# Editing a nanobody against an Arthrobacter nuclear transport factor 2 family protein

Our target is a nuclear transport factor 2 family protein from Arthrobacter: MIALTEPAGCGNAPRQLVIRDLVLALAEVDGPRLRELLDEEVRWDLAGAGMIEGISQLTGRLSGQGDVAAIELASILTHGREGSADGVLAFRNGRRQAFCHVLRFASTVKTAKVTEMRSYLVDLPG

Our starting nanobody, numbered sequentially along its chain, is this: QVQLVESGGGLVQAGGSLRLSCAASGSSLSNHVPGWYRQAPGKQRELVAAISSDGDTNYADSVKGRFTLSRDNAKNTVYLQMNSLKPEDTAVYYCNVLSLLDYWGQGTQVTVSS

A model of the two together, with the target as the first chain:
Amino acid sequence: MIALTEPAGCGNAPRQLVIRDLVLALAEVDGPRLRELLDEEVRWDLAGAGMIEGISQLTGRLSGQGDVAAIELASILTHGREGSADGVLAFRNGRRQAFCHVLRFASTVKTAKVTEMRSYLVDLPG
Amino acid sequence: QVQLVESGGGLVQAGGSLRLSCAASGSSLSNHVPGWYRQAPGKQRELVAAISSDGDTNYADSVKGRFTLSRDNAKNTVYLQMNSLKPEDTAVYYCNVLSLLDYWGQGTQVTVSS
């Protein structure tokens, strides 16, 4: 189980809850949950590593990241079809990674899937 | 800005117990995921235990059943109760929260003799 803390007020904003759930699903590499949240043909722009297309390639890339033990979300923001989350991951082996994901949803409907994700991942020195 | 002070380390025989404390100031620990990390000589720092705002815990497999992480929100403090200590637990133990990206204190030395 990943120990997670979210920003104050996140539970009062349905799209922010979706984004929190996406961050958790990415950390867990939870394929079924990712398919609920991401479009099957999602385009993932991983800064420094290139464009990753589709959920199968996305999960393949995430499977090599290591076991996440904790997530501290610093902020979740939404506006229109766009959203973002930033924070820090702690891995079980003691490695830490700062992250920022910028997301674009298919529409403003609350159940819309994410079609684009741009991520900045920064390994923190130990 | 949250600031953290570790204490409670020492020398103990195998099978013994120690209780580590992490006192926070400047911000409430309820807004963070505090955790304990350890680093043995020549090894990378590893996460030992972390506790969520809701009190859910995550332990390294090597310490499950022996170590207990708890929080006292009134004192803004987390504790690591370490029981059934083994020589392999010998390390410098650090308290941190994930939002303190480059801050590590001096830590507290735990030495377990056989």
């Amino acid at each position: 189980m990943i120990a997670l803390t979210e920003p104050a007020g996140c539970g009062n904003a349905p799209r922010q809850l979706v984004i929190r759930d996406l961050v958790l699903a990415l950390a867990e590499v939870d394929g079924p949950r990712l398919r609920e949240l991401l479009d099957e043909e999602v385009r993932w722009d991983l800064a420094g590593a290139g464009m990753i297309e589709g959920i199968s390639q996305l999960t393949g890339r995430l499977s090599g990241q290591g076991d996440v033990a904790a997530i501290e979300l610093a902020s979740i923001l939404t506006h229109g079809r766009e959203g973002s989350a930033d924070g820090v991951l702690a891995f079980r082996n003691g490695r830490r990674q700062a992250f920022c994901h910028v997301l674009r949803f298919a529409s403003t409907v609350k159940t819309a899937k994410v079609t684009e994700m741009r991520s900045y991942l920064v390994d923190l020195p130990g | 800005q949250v600031q953290l002070v570790e204490s409670g380390g020492g020398l103990v025989q195998a099978g013994g117990s120690l209780r580590l404390s992490c006192a926070a100031s400047g911000s409430s620990l309820s807004n963070h995921v505090p955790g304990w990390y350890r680093q043995a000589p020549g090894k990378q720092r590893e996460l030992v235990a972390a506790i969520s705002s809701d009190g859910d815990t995550n332990y390294a497999d090597s310490v499950k059943g022996r170590f207990t992480l708890s929080r006292d929100n009134a004192k803004n403090t987390v504790y690591l109760q370490m029981n059934s200590l083994k020589p392999e637990d010998t390390a410098v133990y650090y308290c941190n929260v994930l939002s303190l990206l480059d801050y590590w204190g001096q830590g507290t030395q735990v030495t377990v003799s056989s």

Every structure and effect we discuss comes from a prediction model, not a measurement, and real binding may differ.

## 1. Ser52Met

We begin with Ser52Met, and the predicted verdict is a loss. This CDR2 serine rests against the target's Ala3. With methionine, the model cannot place the binder confidently, perhaps because a long side chain has no room here.

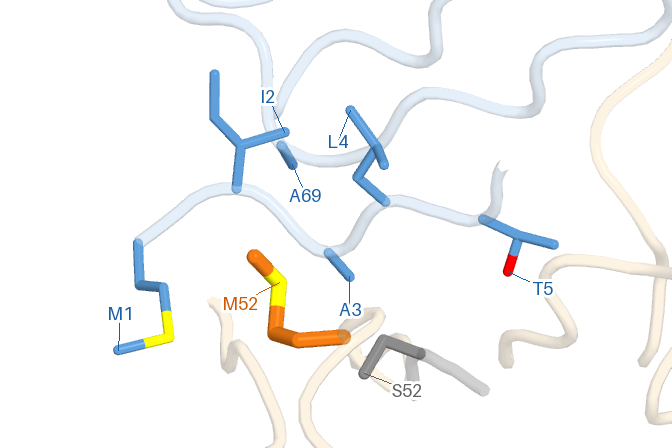
Ser52Met laid onto the earlier pose, with the old side chain gray, the new one orange, and target residues, including Ala3, Leu4 and Thr5, blue. Each close-up shows one of several predicted models, with close polar atoms joined by dashes; the description keeps to bonds found in a majority of the models.

## 2. Asn58Arg

Variant Asn58Arg behaves, in the model, as a compromised binder. In CDR2, Asn58 hydrogen bonds to the target's Met1 backbone and Arg92, and touches its Ala69. Arginine leaves no reliable pose; plausibly, it replaces a partner for Arg92 with a repelling positive charge.

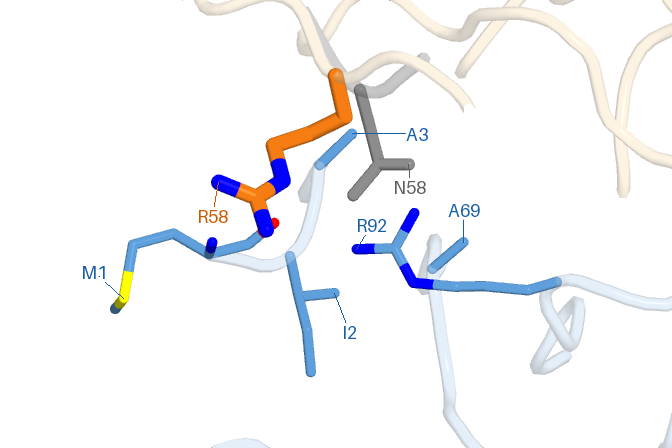
Asn58Arg beside target Met1, Ala69 and Arg92.

## 3. Ile51Tyr

Now, when it comes to Ile51Tyr, predicted binding gets worse. This CDR2 isoleucine only grazes the target's Ala3, so its contacts hardly explain why the pose becomes uncertain. The position usually faces into a nanobody's core, where tyrosine might distort the loop's support.

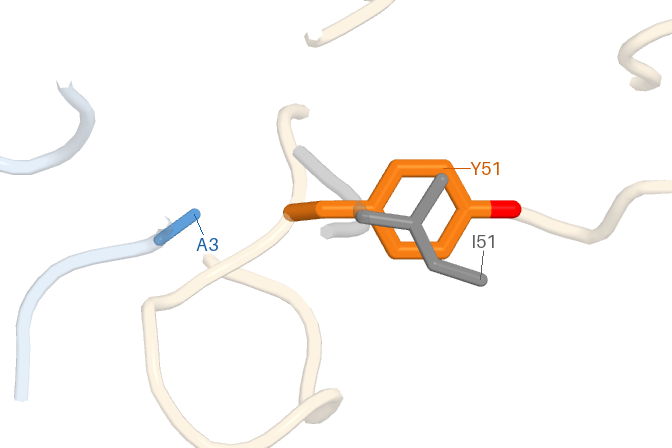
Ile51Tyr with target Ala3.

## 4. Val33Trp

One would expect the Val33Trp variant to bind more weakly than the running best. Val33, in CDR1, nestles against the target's Leu4, Thr5 and Glu72. Tryptophan gives no convincing complex, which suggests that its double ring overfills the space.

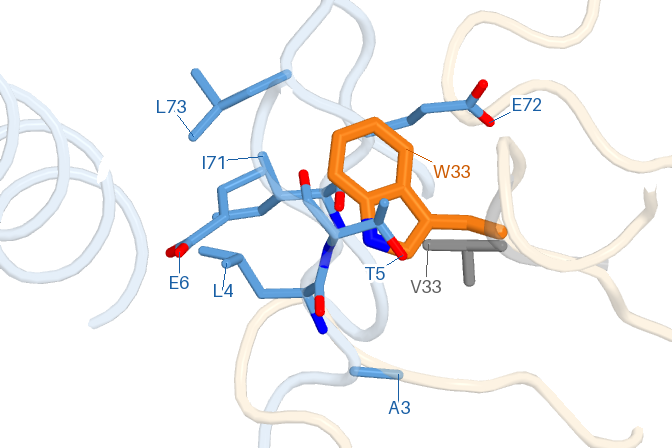
Val33Trp laid onto the earlier pose, near target Leu4, Thr5 and Glu72.

## 5. Ala50Lys + Ser52His + Leu100Gly

Carrying Ala50Lys + Ser52His + Leu100Gly, the binder is predicted to attach less firmly. Beforehand, Ala50 brushes target Ala3 and Ala70, Ser52 lies against that same Ala3, and the backbone of Leu100, in CDR3, bonds to target Arg96. Afterwards the placement is unresolved. Crowding in CDR2 or a floppier CDR3 could be responsible, but we cannot separate them.

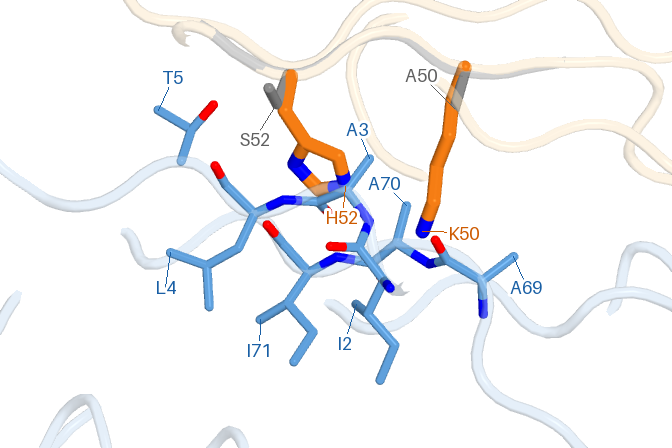
Ser52His and Ala50Lys laid onto the earlier pose, near target Ala3 and Ala70.

## 6. Asn58Gln + Leu98Phe + Leu101Glu

There is reason to expect that Asn58Gln + Leu98Phe + Leu101Glu makes binding weaker. In CDR3, Leu98 covers the target's strand residues Ala70, Ile71, Glu72, Val88 and Ala90, while Leu101 meets target Val88 and Leu124. No dependable pose emerges. A ring or a charge may suit these largely nonpolar surfaces poorly, or glutamine may overshoot the hydrogen bonds of the binder's Asn58.

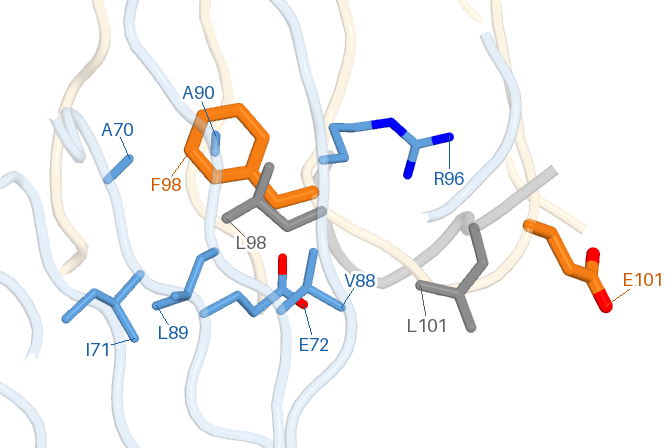
Leu98Phe and Leu101Glu with target Ala70, Glu72, Val88 and Arg96.

## 7. Asp54Gly

For Asp54Gly, the computed verdict is a large gain, and this becomes the running best. Neither residue at this CDR2 position holds a steady contact with the target. Next door, however, the binder's Ser53 now settles against target Thr5 and bonds to it through its own backbone, while framework Trp104 loses contact with target Arg96.

So the benefit looks indirect. Glycine allows backbone angles that other residues resist, and may let the loop sit closer; shedding a negative charge could also matter.

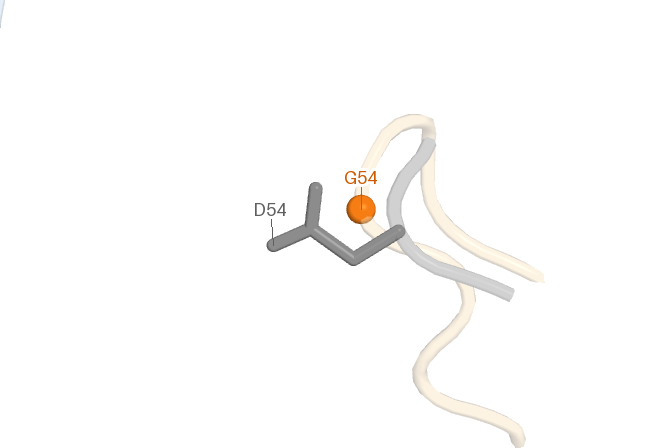
Asp54Gly, with no target residue close enough to be drawn.

## 8. Ser30Asn + Leu98Arg + Leu100Phe

Variant Ser30Asn + Leu98Arg + Leu100Phe is modelled as a severely compromised binder. In the running best, Ser30 of CDR1 only skims target Thr5, and Leu100 has no persistent contact. A charge on the nonpolar patch under the binder's Leu98 is thus our main suspect for the unsettled pose, though that edit is not isolated.

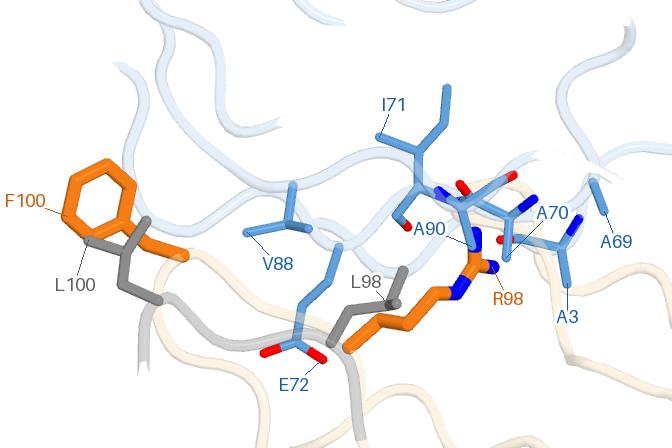
Leu98Arg and Leu100Phe laid onto the earlier pose, near target Ala70, Val88 and Ala90.

## 9. Val33Pro + Thr57Ile + Leu101Lys

When it comes to Val33Pro + Thr57Ile + Leu101Lys, predicted binding gets much worse. In the running best, Val33 touches target Thr5 and Glu72 and bonds to the latter through its backbone, whereas Thr57 and Leu101 scarcely reach the target. The variant has no trustworthy placement. Proline lacks a backbone amide hydrogen and could break that bond, but the other edits may contribute.

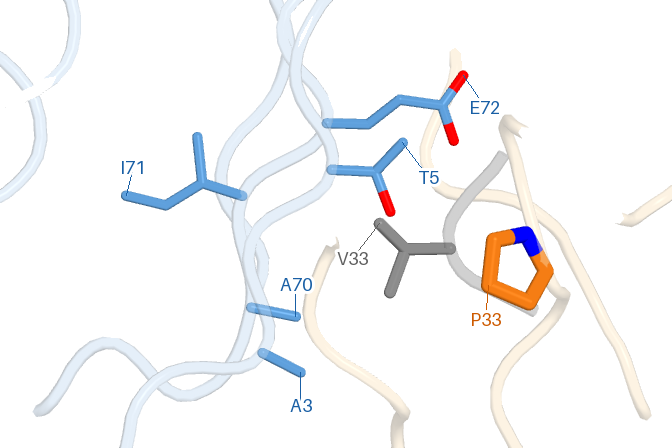
Val33Pro laid onto the earlier pose, near target Thr5 and Glu72.

## 10. Leu98Asp

One would expect Leu98Asp to bind far more weakly than the running best. Leucine's fit over target Ala70, Ile71, Glu72, Val88 and Ala90 gives way to an uncertain complex, this time from a single edit. Burying a carboxylate is probably costly, especially beside the negative Glu72.

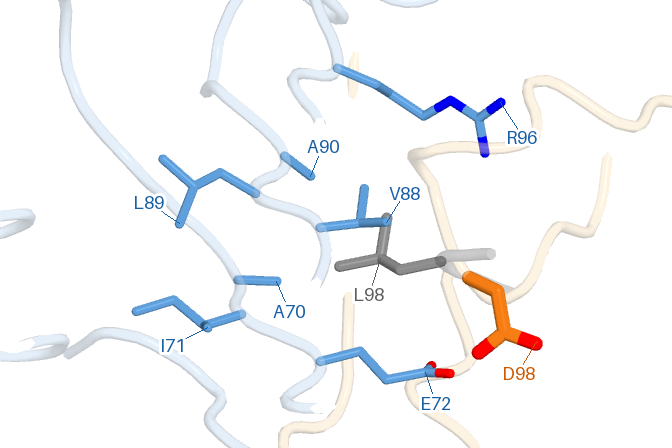
Leu98Asp laid onto the earlier pose, near target Ala70, Glu72 and Val88.

## 11. Asn58Ile

Carrying Asn58Ile, the binder is expected to attach less firmly. Isoleucine lies against target Met1, Ala3 and Ala69, but gives up asparagine's hydrogen bonds to target Met1 and Arg92. A like-charge encounter between the binder's Lys64 and that arginine also disappears. Apparently, neither this relief nor the added packing repays the lost bonds.

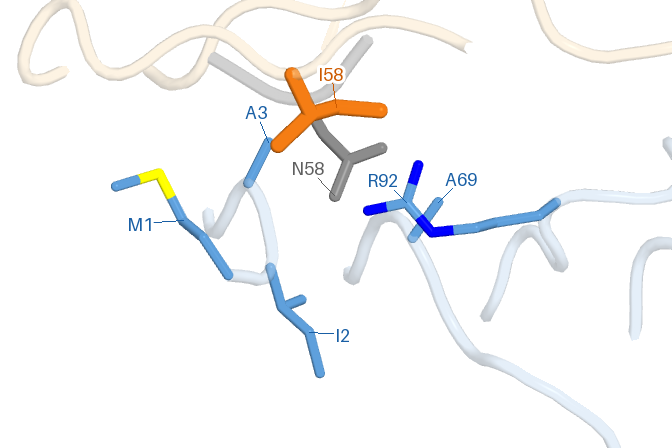
Asn58Ile with target Met1, Ala3, Ala69 and Arg92.

## 12. Ala50Val + Tyr59Arg + Asp102Gly

There is reason to expect that Ala50Val + Tyr59Arg + Asp102Gly leaves binding about the same. In CDR2, Val50 makes fuller contact with target Ala70, and Arg59 keeps tyrosine's bond to target Arg92, which uses the binder's backbone. In CDR3, Gly102 drops faint contacts with target Arg96 and Pro125. The effects may be small or may cancel, and we carry none of these edits forward.

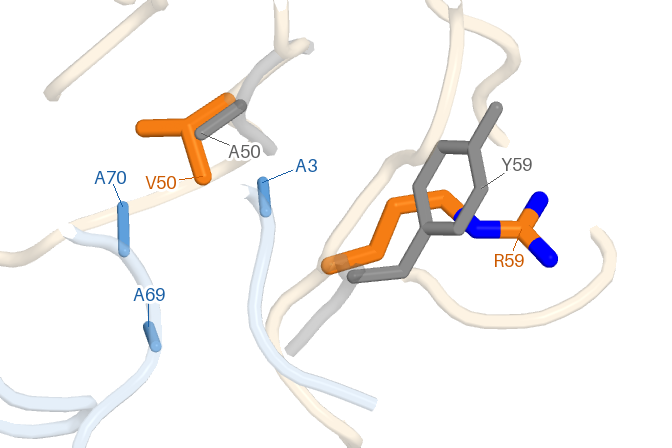
Ala50Val and Tyr59Arg with target Ala3, Ala69 and Ala70.

## 13. Ser52Thr

Next is Ser52Thr, and the predicted verdict is a heavy loss. In the running best, serine fits against target Ala3 and Leu4. Threonine adds just a methyl group, yet the model no longer settles on a pose. Together with the methionine result, this suggests a very tight space.

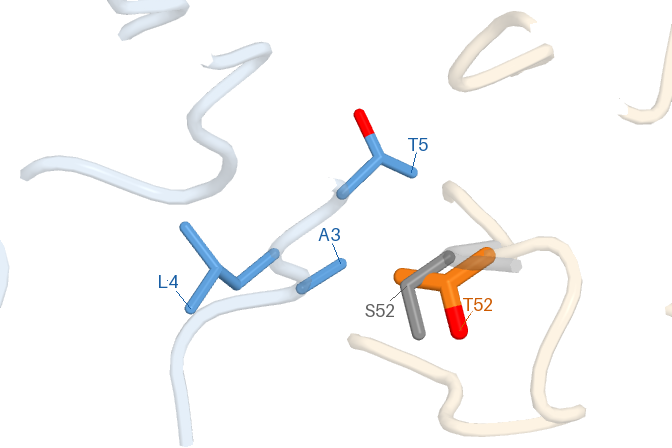
Ser52Thr beside target Ala3, Leu4 and Thr5.

## 14. Leu98Tyr

Variant Leu98Tyr behaves, by prediction, as a much poorer binder. Where leucine spans the target strands bearing Ala70 and Val88, tyrosine yields no credible arrangement. Its rigid ring may be the wrong shape, or its hydroxyl may be buried without a partner.

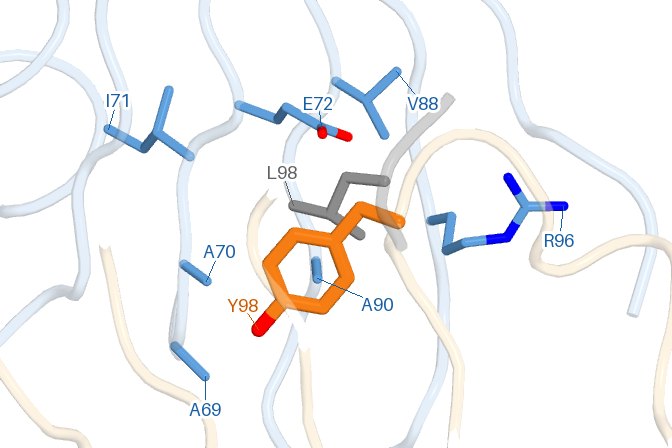
Leu98Tyr with target Ala70, Glu72, Val88 and Ala90.

## 15. Leu101Tyr

Now, with Leu101Tyr, predicted binding gets much better, and the edit joins Asp54Gly in the running best. Before the edit, Leu101 only brushes target Arg96. Tyrosine bonds to that arginine through its backbone and reaches target Leu124. The binder's Leu98 also gains contact with target Leu89 and its own backbone bond to Arg96. The ring may therefore help seat a whole stretch of CDR3.

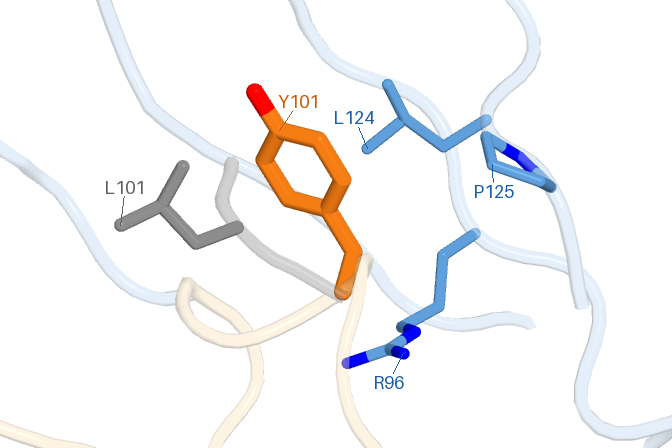
Leu101Tyr, with the old binder laid onto the new pose, near target Arg96, Leu124 and Pro125.

## 16. Ser53Arg + Leu100Asn + Tyr101Trp

One would expect Ser53Arg + Leu100Asn + Tyr101Trp to bind more tightly than the running best, so we carry all three forward. Arg53 keeps serine's contacts with target Thr5 and adds a hydrogen bond to the backbone of target Glu6. Asn100 turns a glancing contact with target Arg96 into a bond from its own backbone, although the binder's Val97 loses such a bond.

Trp101 retains tyrosine's contacts and extends onto target Val88 and Ala98, a nonpolar surface that plausibly suits a broader ring. Each edit adds something, so none gets sole credit.

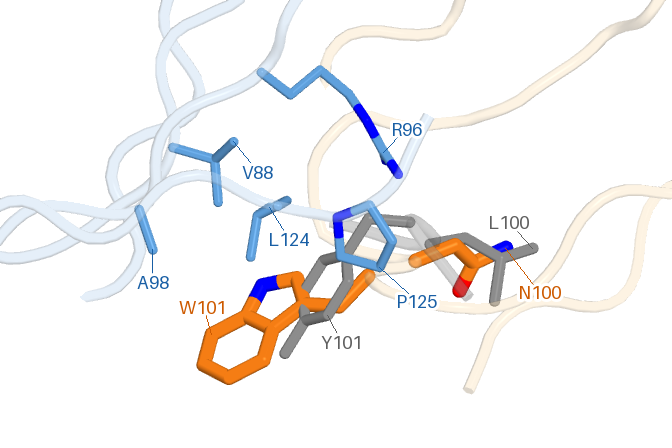
Tyr101Trp and Leu100Asn with target Val88, Arg96, Ala98 and Leu124.

## 17. Leu98Phe

Carrying Leu98Phe, the binder is predicted to attach far less firmly. Leu98 by now covers target Ala70 through Glu72 and Val88 through Ala90, with its backbone bonded to target Glu72 and Arg96. Phenylalanine leaves the docking in doubt. As it has neither charge nor hydroxyl, we can infer that shape matters here as well as hydrophobicity.

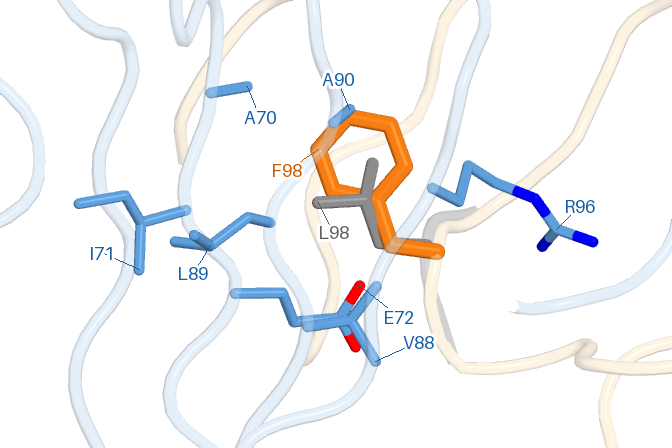
Leu98Phe with target Ala70, Glu72, Val88 and Ala90.

## 18. Ser99Met

There is reason to expect that Ser99Met makes binding neither appreciably stronger nor weaker. This CDR3 serine hydrogen bonds to target Glu72; methionine instead lies along target Glu72, Ala74, Gly87 and Val88. It looks like an even trade of a polar bond for packing, and the running best keeps serine.

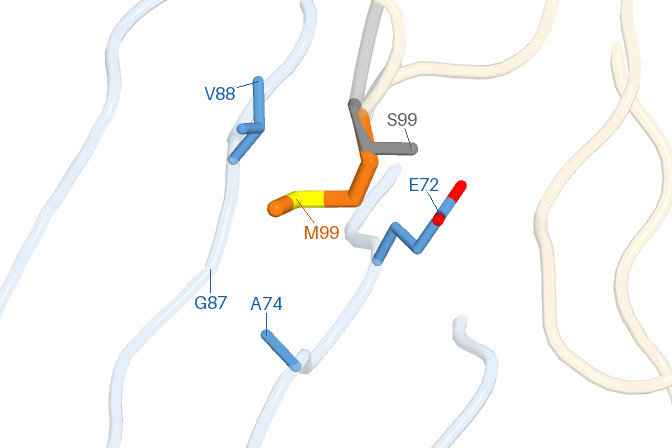
Ser99Met with target Glu72, Ala74, Gly87 and Val88.

## 19. Asn58Leu

For Asn58Leu, the computed verdict is a large loss. Leucine is close to asparagine in shape, but its side chain cannot hydrogen bond to target Met1 or Arg92, and no clear pose results. As with isoleucine, the missing amide is the likely cause.

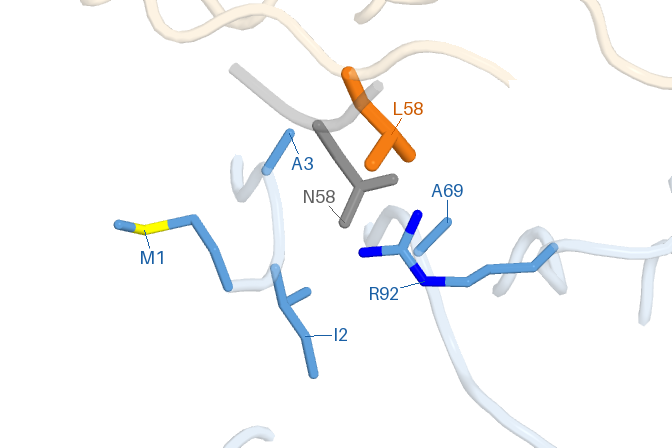
Asn58Leu beside target Met1, Ala69 and Arg92.

## What this target wants from a binder

Our overall best carries Ser53Arg + Asp54Gly + Leu100Asn + Leu101Trp. Its interface is modelled with confidence, and it is predicted to bind far better than the start.

Here is its sequence: QVQLVESGGGLVQAGGSLRLSCAASGSSLSNHVPGWYRQAPGKQRELVAAISRGGDTNYADSVKGRFTLSRDNAKNTVYLQMNSLKPEDTAVYYCNVLSNWDYWGQGTQVTVSS

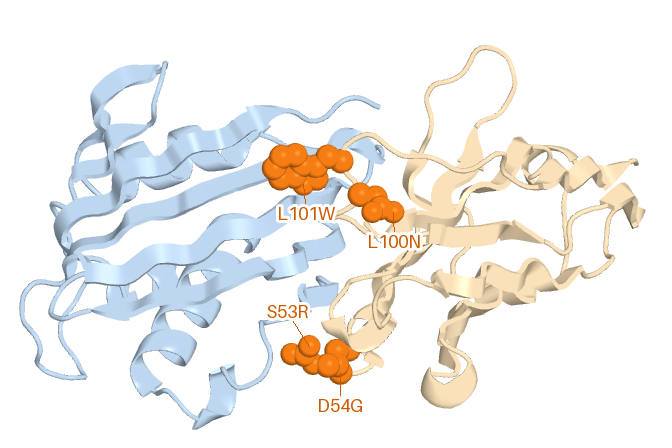
The whole final complex, with the target pale blue, the binder pale orange, and side chains that differ from the start as orange spheres.

In CDR3, the predictions favor leucine at 98, lying across the target's strands, and a large aromatic at 101, reaching target Leu124. Backbone bonds fasten this loop to target Glu72 and Arg96, and binder position 99 accepts serine or methionine.

In CDR2, they favor a small serine at 52, glycine at 54, and asparagine at 58 to bridge target Met1 and Arg92. The binder's Arg53 and Asn100 are supported only as a package with Trp101. In CDR1, the unedited His32 and a compact Val33 hold target Thr5 and Glu72.

What the predictions tell us to avoid in the binder is extra bulk at 33, 51 or 52, a ring or a charge at 98, and a nonpolar or positive side chain in place of Asn58.